Designing an antibody Fv against a Corynebacterium N-acetyltransferase

An arginine heading a short Arg-Gly-Arg-Gly loop is the most distinctive residue of this site on the target, an N-acetyltransferase from Corynebacterium. The loop runs into a helix, with a strand and another arginine nearby.

Target sequence: MEQTSSPGTNAAQGDSRLEVSRTESSYLLDVEGQRAGFADFLDRGEVRDFNHTVVFPEFRGRGLSAPLIEGALQDTRRAGLKVRPTCSAVARFIEGNPEYQDLVVQEG

Starting Fv: VH: QVQLQESGPGLVKPSETLSLTCAVSGHSISDEYYWGWIRQPPGRGLEWIGSIFYNGYTSTNPSLKSRATISVDTSKNQFSLKLNSVTAADTAVYYCARSDNDDGDFDYWGQGTLVTVSS VL: DIQLTQSPSFLSASVGDRVTIICRASQGNDYYLAWYQQKPGKAPKLLIYANNKLESGVPSRFSGSGSGTEFTLTISSLQPEDFATYYCQQEVESLSTFGQGTKVEIK

A model of the two together, with the target as the first chain:
Amino acid sequence: MEQTSSPGTNAAQGDSRLEVSRTESSYLLDVEGQRAGFADFLDRGEVRDFNHTVVFPEFRGRGLSAPLIEGALQDTRRAGLKVRPTCSAVARFIEGNPEYQDLVVQEG
Amino acid sequence: QVQLQESGPGLVKPSETLSLTCAVSGHSISDEYYWGWIRQPPGRGLEWIGSIFYNGYTSTNPSLKSRATISVDTSKNQFSLKLNSVTAADTAVYYCARSDNDDGDFDYWGQGTLVTVSS
Amino acid sequence: DIQLTQSPSFLSASVGDRVTIICRASQGNDYYLAWYQQKPGKAPKLLIYANNKLESGVPSRFSGSGSGTEFTLTISSLQPEDFATYYCQQEVESLSTFGQGTKVEIK
């Protein structure tokens, strides 16, 4: 699976490097090579259900959930999938970033 | 609407255990938020006591760690504080609050409950 | 542990004044800072999160700025209802810390 990075999340300058990668069931956030959090998902057909998002306690307070979630949503769009934002972190991110609203699966 | 409500005895004797419960309504405590206890002695500033995630993961103010226990009961949608061996210095208004899952700020607070430690 | 020191601890100002409160972290860090307003007998109310983002329902005369070691809360035109104590707060490595507070009195 191709890693999801964007020009806006490339922080190669300075003392912080953020990377978002994907496994079969999670997006992973690494900060300078250290695991800082994850966003779990479950695919059901053409819908990716984001159901659990965690920033590890020692990494809290830096806003790191935003690059994690944004990378996950961008990768999901590239995969041609829709999003079900079951976890509140992803739902709140989408509310604050309306350009991702078109990904949200309709209930009707 | 998310609401938090503290409950527990308002008077505790020195050397005994202060025990409080926060009932959460309008939101599941099993969501990805952290749940905190903050206290304020009369006329003084705010002091964070500790926070808990619904899976039991906790963090506690180092100055209180030997005496404070925070726990969660997901079946009752509640979380709790026990503070052992209290003294008059533990007299304060005790607040429960919801902490954002990442940024660390507290966006919803209970109304607070005064606990007086007195013989 | 990070310590947060607010200045001034107390100020008196007139309606319409621009008020500035400073919060200084004992070590420079990349962590977000929040600001709270507390009126007597009430729980604190979140005003500013993530250094400079205004919480929903908070009047636009409140603003936050800064990073690293120094953060500022500004009230652009003080109103009678802004009489309160203001606190800054960070969470750093799982430990949350509040500043000692700044009491604002309206003259």

HC and LC mark the binder's heavy and light chains, each numbered sequentially rather than by an antibody scheme. All structures and effects on binding are computed estimates, untested by experiment.

Trial 1. Our model estimates that HC D102Y with LC Y32N greatly diminishes binding relative to the starting design, our first incumbent. HC D102, in CDR-H3, hydrogen-bonds to the backbone of target L64 and S65, while LC Y32, in CDR-L1, rests against target R62 and G63. The variant cannot be placed reliably. Aspartate suits the exposed amides at a helix start, so its loss is a plausible cause.

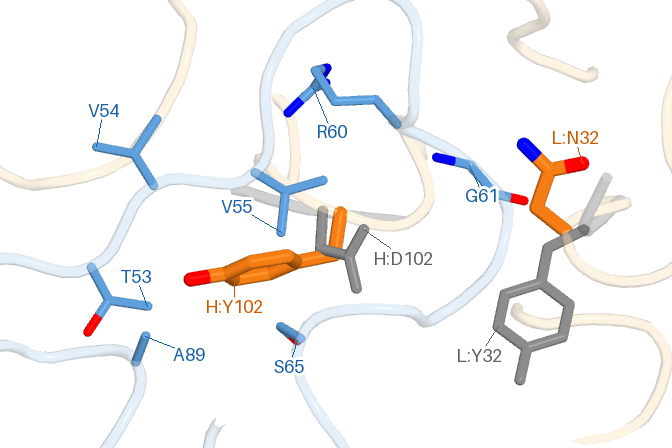
HC D102Y and LC Y32N overlaid on the incumbent's pose near target V55, G61 and S65, with old side chains gray, new ones orange and target residues blue. Only one of the repeated predictions is pictured each time, with dashes for its possible hydrogen bonds; the text goes by what most predictions agree on, which may be fewer bonds.

Trial 2. Checked in silico, LC Y31T with Y32P looks like a downgrade. Both tyrosines lie against the target loop. Threonine gains a hydrogen bond to target G61, but proline, lacking an amide hydrogen, loses the backbone bond to that glycine. Neither reaches target R62, suggesting that covering the loop matters.

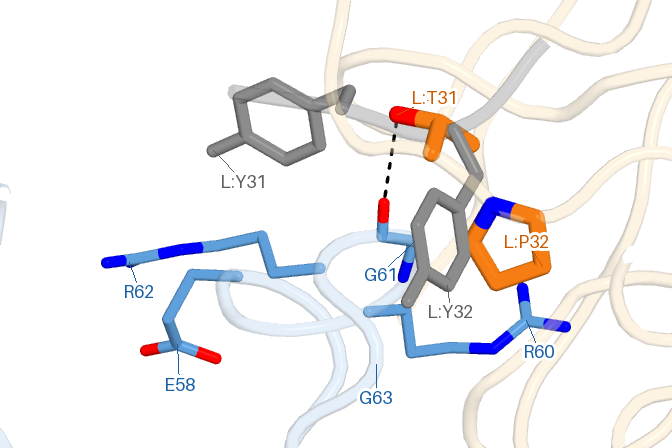
LC Y31T and Y32P beside target G61, R62 and G63.

Trial 3. The LC Y31G and Y32D pair seems to hurt predicted binding. Aspartate keeps the backbone bond to target G61, but glycine only grazes that residue, and their packing against target R62 and G63 disappears. HC E32 also leaves target T53. Preserving the backbone bond is apparently not enough.

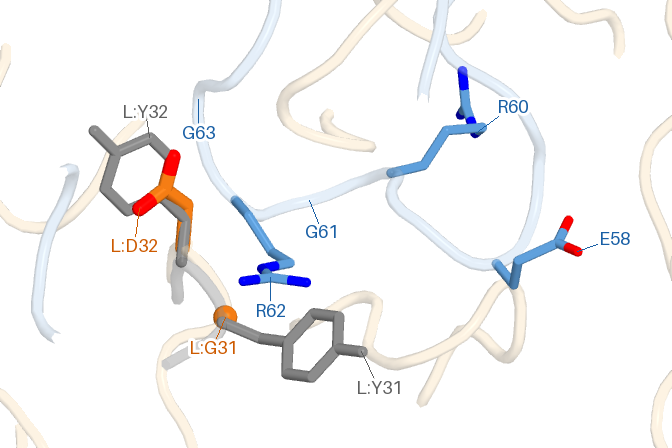
LC Y31G and Y32D beside target G61, R62 and G63.

Trial 4. After HC D100Y and D102R, the binder is expected to show a large loss in affinity. The mutations remove both the HC D100 salt bridge to target R92 and the carboxylate at the helix start, where arginine is probably unwelcome. No dependable pose emerges.

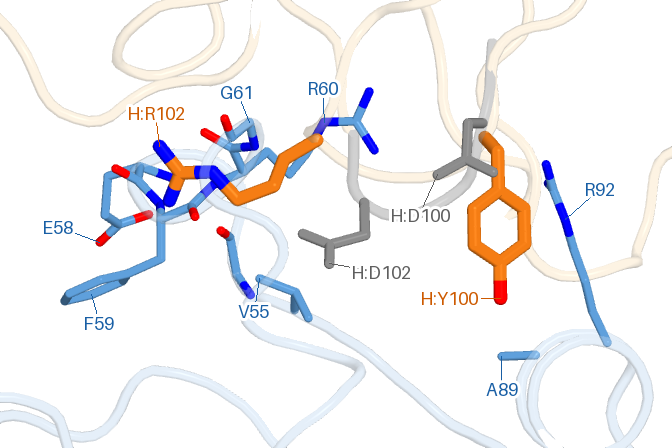
HC D100Y and D102R overlaid on the incumbent's pose near target R60, G61 and R92.

Trial 5. HC Y34L with S99T: predicted binding holds about steady, and the incumbent stays. Leucine leans on target R60 as tyrosine does, and threonine preserves serine's hydrogen bond to it, which may explain the tolerance.

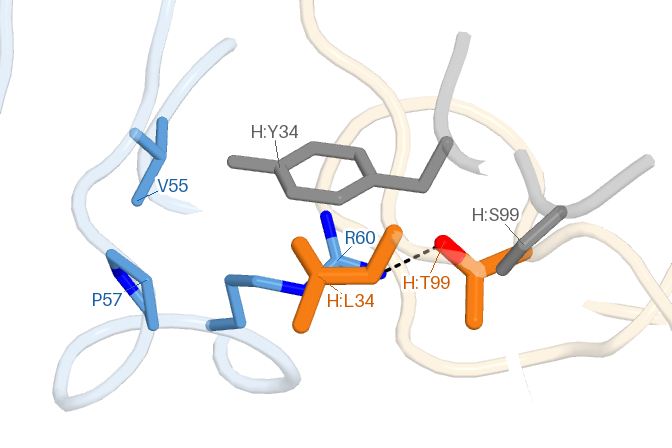
HC Y34L and S99T near target V55, P57 and R60.

Trial 6. When HC N101D and LC E91Q are introduced, modeled binding is greatly improved, and both are carried forward. HC D101 keeps its backbone bond to target R60 and adds a salt bridge to target R92. LC Q91, in CDR-L3, gives up a salt bridge to target R60 but lies against R60 and G61. The pose shifts, bringing HC Y33 to target R92 and LC E93 against target E58. Neither mutation can be credited alone.

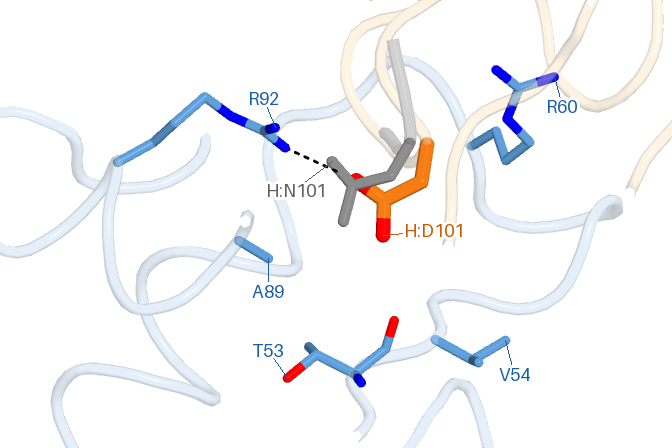
HC N101D near target V54, R60 and R92.

Trial 7. Our model estimates that LC Y32W with Q91D sharply diminishes binding. Tryptophan keeps tyrosine's contacts and adds a hydrogen bond to the target R62 backbone. Aspartate trades glutamine's packing for a salt bridge to target R60, and the HC loses packing against target H52 and V55. Together with trial 6, this hints that an acid at LC 91 costs more to desolvate than its salt bridge repays.

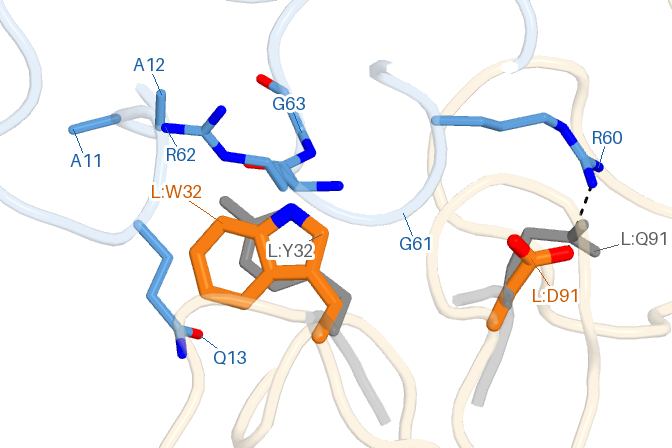
LC Y32W and Q91D near target Q13, R60 and R62.

Trial 8. Checked in silico, HC D102F with LC D30S looks like a severe downgrade. Phenylalanine cannot reproduce aspartate's side-chain bonds to target L64 and S65, and serine may weaken the LC D30 contacts with target Q13 and R62. Without a trustworthy pose, both explanations remain inferences.

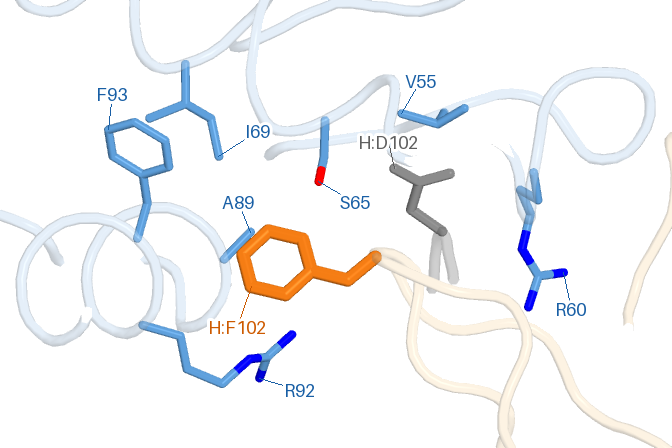
HC D102F near target V55, S65 and I69.

Trial 9. The LC K53R and S94Y pair seems to hurt predicted binding badly. In the incumbent, LC K53 in CDR-L2 has no stable target contact, while LC S94 pairs its backbone with that of target P57. A bulky ring might disturb this close approach, though the variant's placement is uncertain.

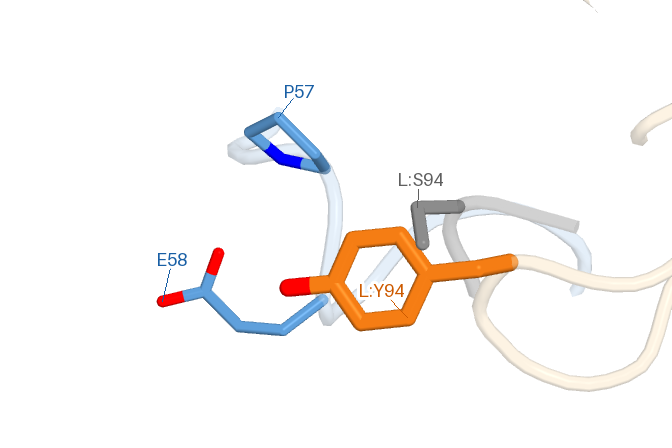
LC S94Y beside target P57 and E58.

Trial 10. After LC K53I and E93L, the binder is expected to lose much affinity. LC E93, in CDR-L3, sits against target E58 and shares a backbone bond with target R60. Leucine may suit this polar patch poorly, but the model settles on no clear complex.

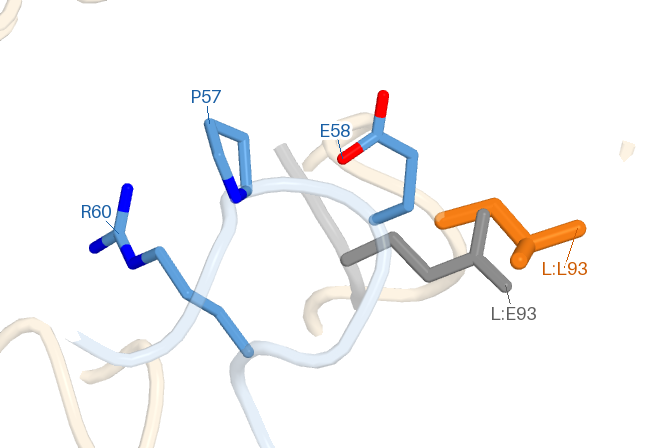
LC E93L beside target P57, E58 and R60.

Trial 11. LC K53H with E93R: computed binding deteriorates steeply versus the incumbent. Arginine might seem a natural partner for target E58, but it also brings positive charge toward target R60. The new contacts are unresolved.

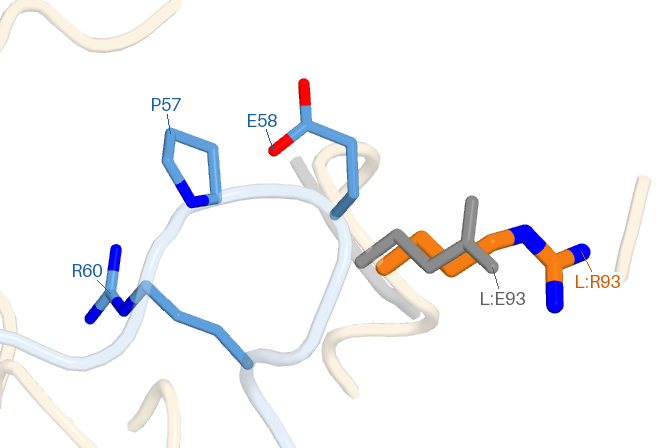
LC E93R beside target P57, E58 and R60.

Trial 12. When LC K53A and E93R are introduced, modeled binding is greatly weakened, again without a reliable pose. Losing LC E93 is the tempting explanation, since it touches the target. However, trials 9 through 12 all replace LC K53 too, so an indirect role for that lysine remains possible.

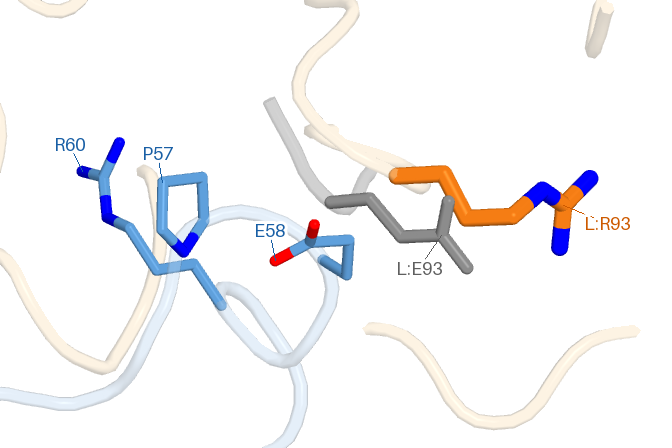
LC E93R near target P57, E58 and R60.

Trial 13. Our model estimates that HC E32D with D100H boosts binding, and both enter the incumbent. In CDR-H1, the shorter aspartate keeps its contacts with target H52 and adds packing and a hydrogen bond at target T53. Histidine rests against target R92 in place of a salt bridge. HC D101 also loses its R92 bridge and engages target V54 and V55, while HC Y33 moves to target S88. A closer fit along the strand may outweigh the lost ion pairs.

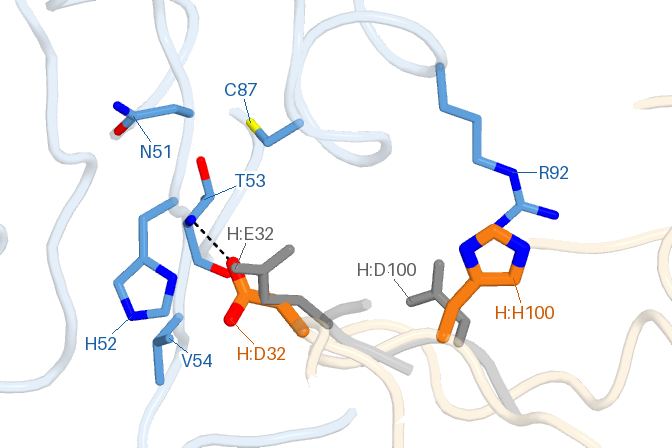
HC E32D and D100H near target H52, T53 and R92.

Trial 14. Checked in silico, HC D101N with LC Y32K looks like an upgrade, and both are kept. The restored asparagine retains aspartate's contacts with target V54, V55 and R60, so these apparently need no charge. Lysine keeps the backbone bond to target G61 and lies along R62 as well as G63. HC D103 loses a salt bridge to target R92, and the contacts only partly explain the gain.

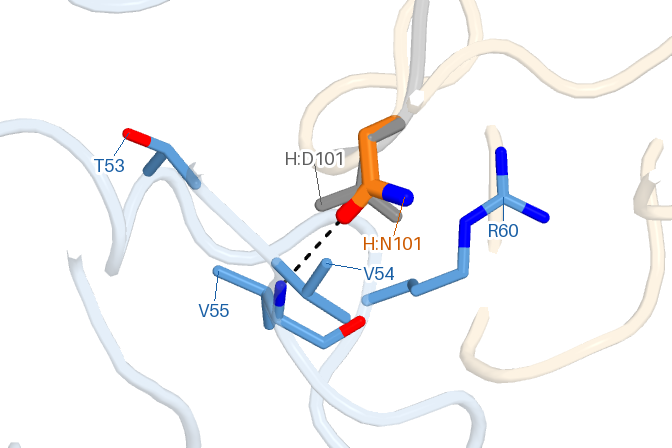
HC D101N beside target V54, V55 and R60.

Trial 15. The HC D102L and LC Y31P pair seems to hurt predicted binding severely. Leucine resembles aspartate in shape, but its side chain cannot bond to target G61, L64 or S65. Proline removes the ring covering target G61 and R62. Either could account for the lack of a credible pose.

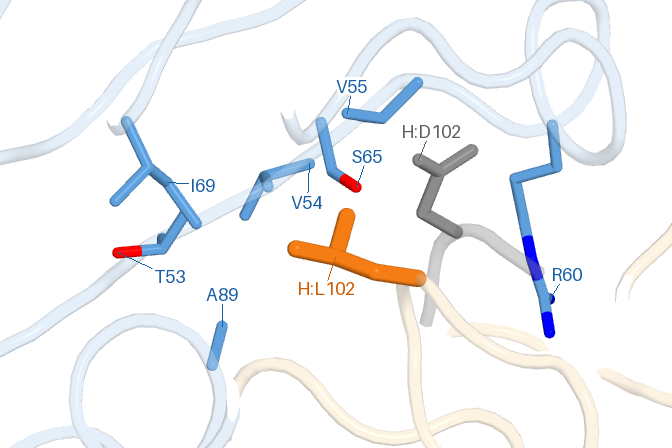
HC D102L near target V55, R60 and S65.

Trial 16. After HC Y33M and LC Y31I, the binder is expected to show a large drop in affinity. Methionine lacks the hydroxyl with which HC Y33 can bond to target S88, and branched isoleucine may cover the target loop less well than a flat ring. The complex is too uncertain to tell which matters.

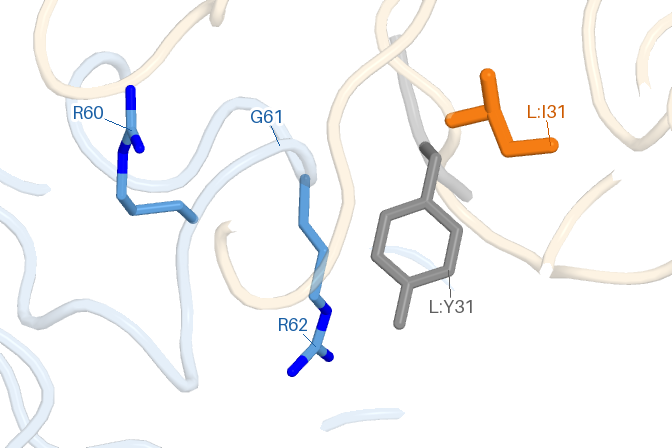
LC Y31I overlaid on the incumbent's pose beside target R60, G61 and R62.

Trial 17. HC N101K with G104Y: computed binding deteriorates sharply. Lysine abandons target V54 and V55 and puts its positive charge near target R60. Tyrosine presses against target R60 and G61, where glycine hardly reaches. The pose shifts, and despite new contacts elsewhere, HC D32 loses much of its hold on the strand. Repulsion and crowding are both plausible.

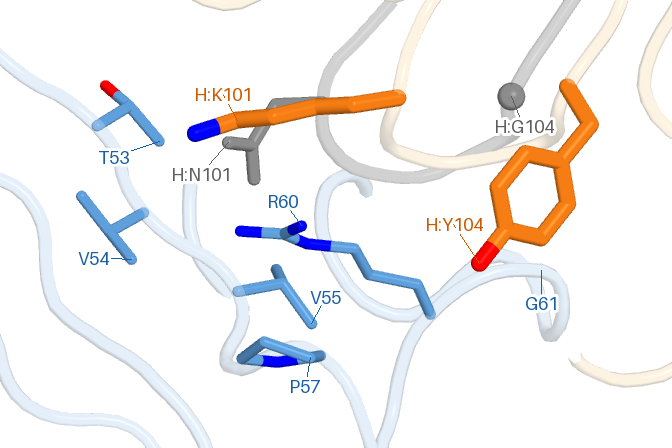
HC N101K and G104Y near target V54, R60 and G61.

Trial 18. When HC D102S and LC Q91F are introduced, modeled binding is greatly weakened. Serine still bonds to target S65 but loses aspartate's side-chain bonds to the target G61 and L64 backbone. Phenylalanine touches the same residues as glutamine, yet LC E93 parts from target E58 and R60. A hydroxyl probably replaces the carboxylate only in part, though the ring may share the blame.

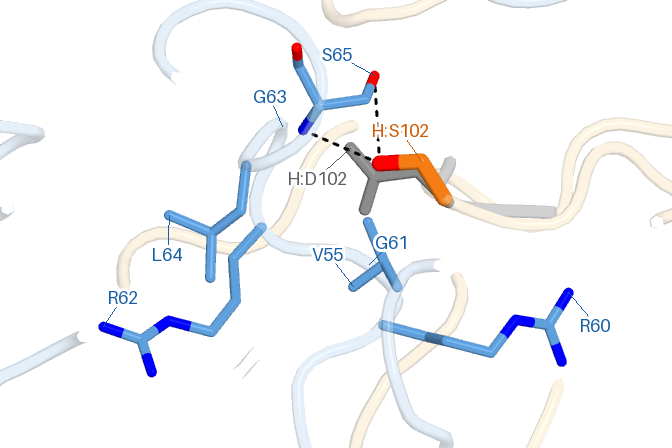
HC D102S beside target G61, L64 and S65.

The best design overall comes from trial 14 and is predicted to bind far better than the start, with a confidently modeled interface. It carries HC E32D and D100H, and LC Y32K and E91Q.

Final Fv: VH: QVQLQESGPGLVKPSETLSLTCAVSGHSISDDYYWGWIRQPPGRGLEWIGSIFYNGYTSTNPSLKSRATISVDTSKNQFSLKLNSVTAADTAVYYCARSHNDDGDFDYWGQGTLVTVSS VL: DIQLTQSPSFLSASVGDRVTIICRASQGNDYKLAWYQQKPGKAPKLLIYANNKLESGVPSRFSGSGSGTEFTLTISSLQPEDFATYYCQQQVESLSTFGQGTKVEIK

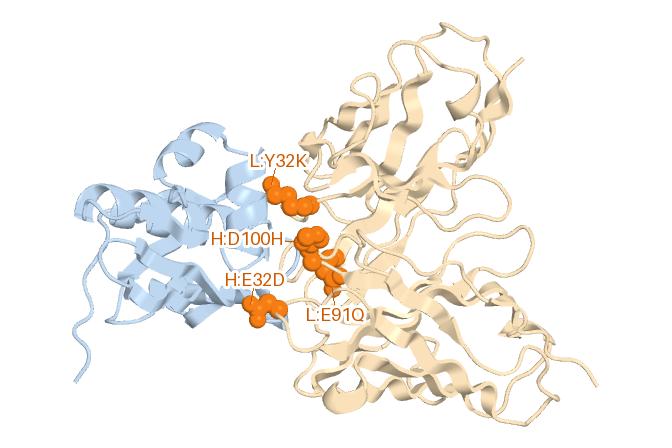
The final complex, with the target pale blue, the binder pale orange and side chains that differ from the start as orange spheres.

The predictions favor an aspartate at HC 102, bonded to the backbone where the target loop enters the helix at L64 and S65. Along the target strand, they favor short polar side chains: aspartate at HC 32 and asparagine at HC 101. The target loop is best served by tyrosine at LC 31, a long side chain such as lysine at LC 32, neutral glutamine at LC 91 and glutamate at LC 93. HC Y33 and H100 meet target S88 and R92, respectively.

The predictions disfavor replacing HC D102, shrinking LC 31 and 32, putting positive charge at HC 101 or LC 93, and adding rings at HC 104 or LC 94. Because every mutation comes paired, each assignment is tentative. Across the trials, close fit and hydrogen bonds to the target backbone appear to be better guides to predicted affinity than salt bridges to its arginines.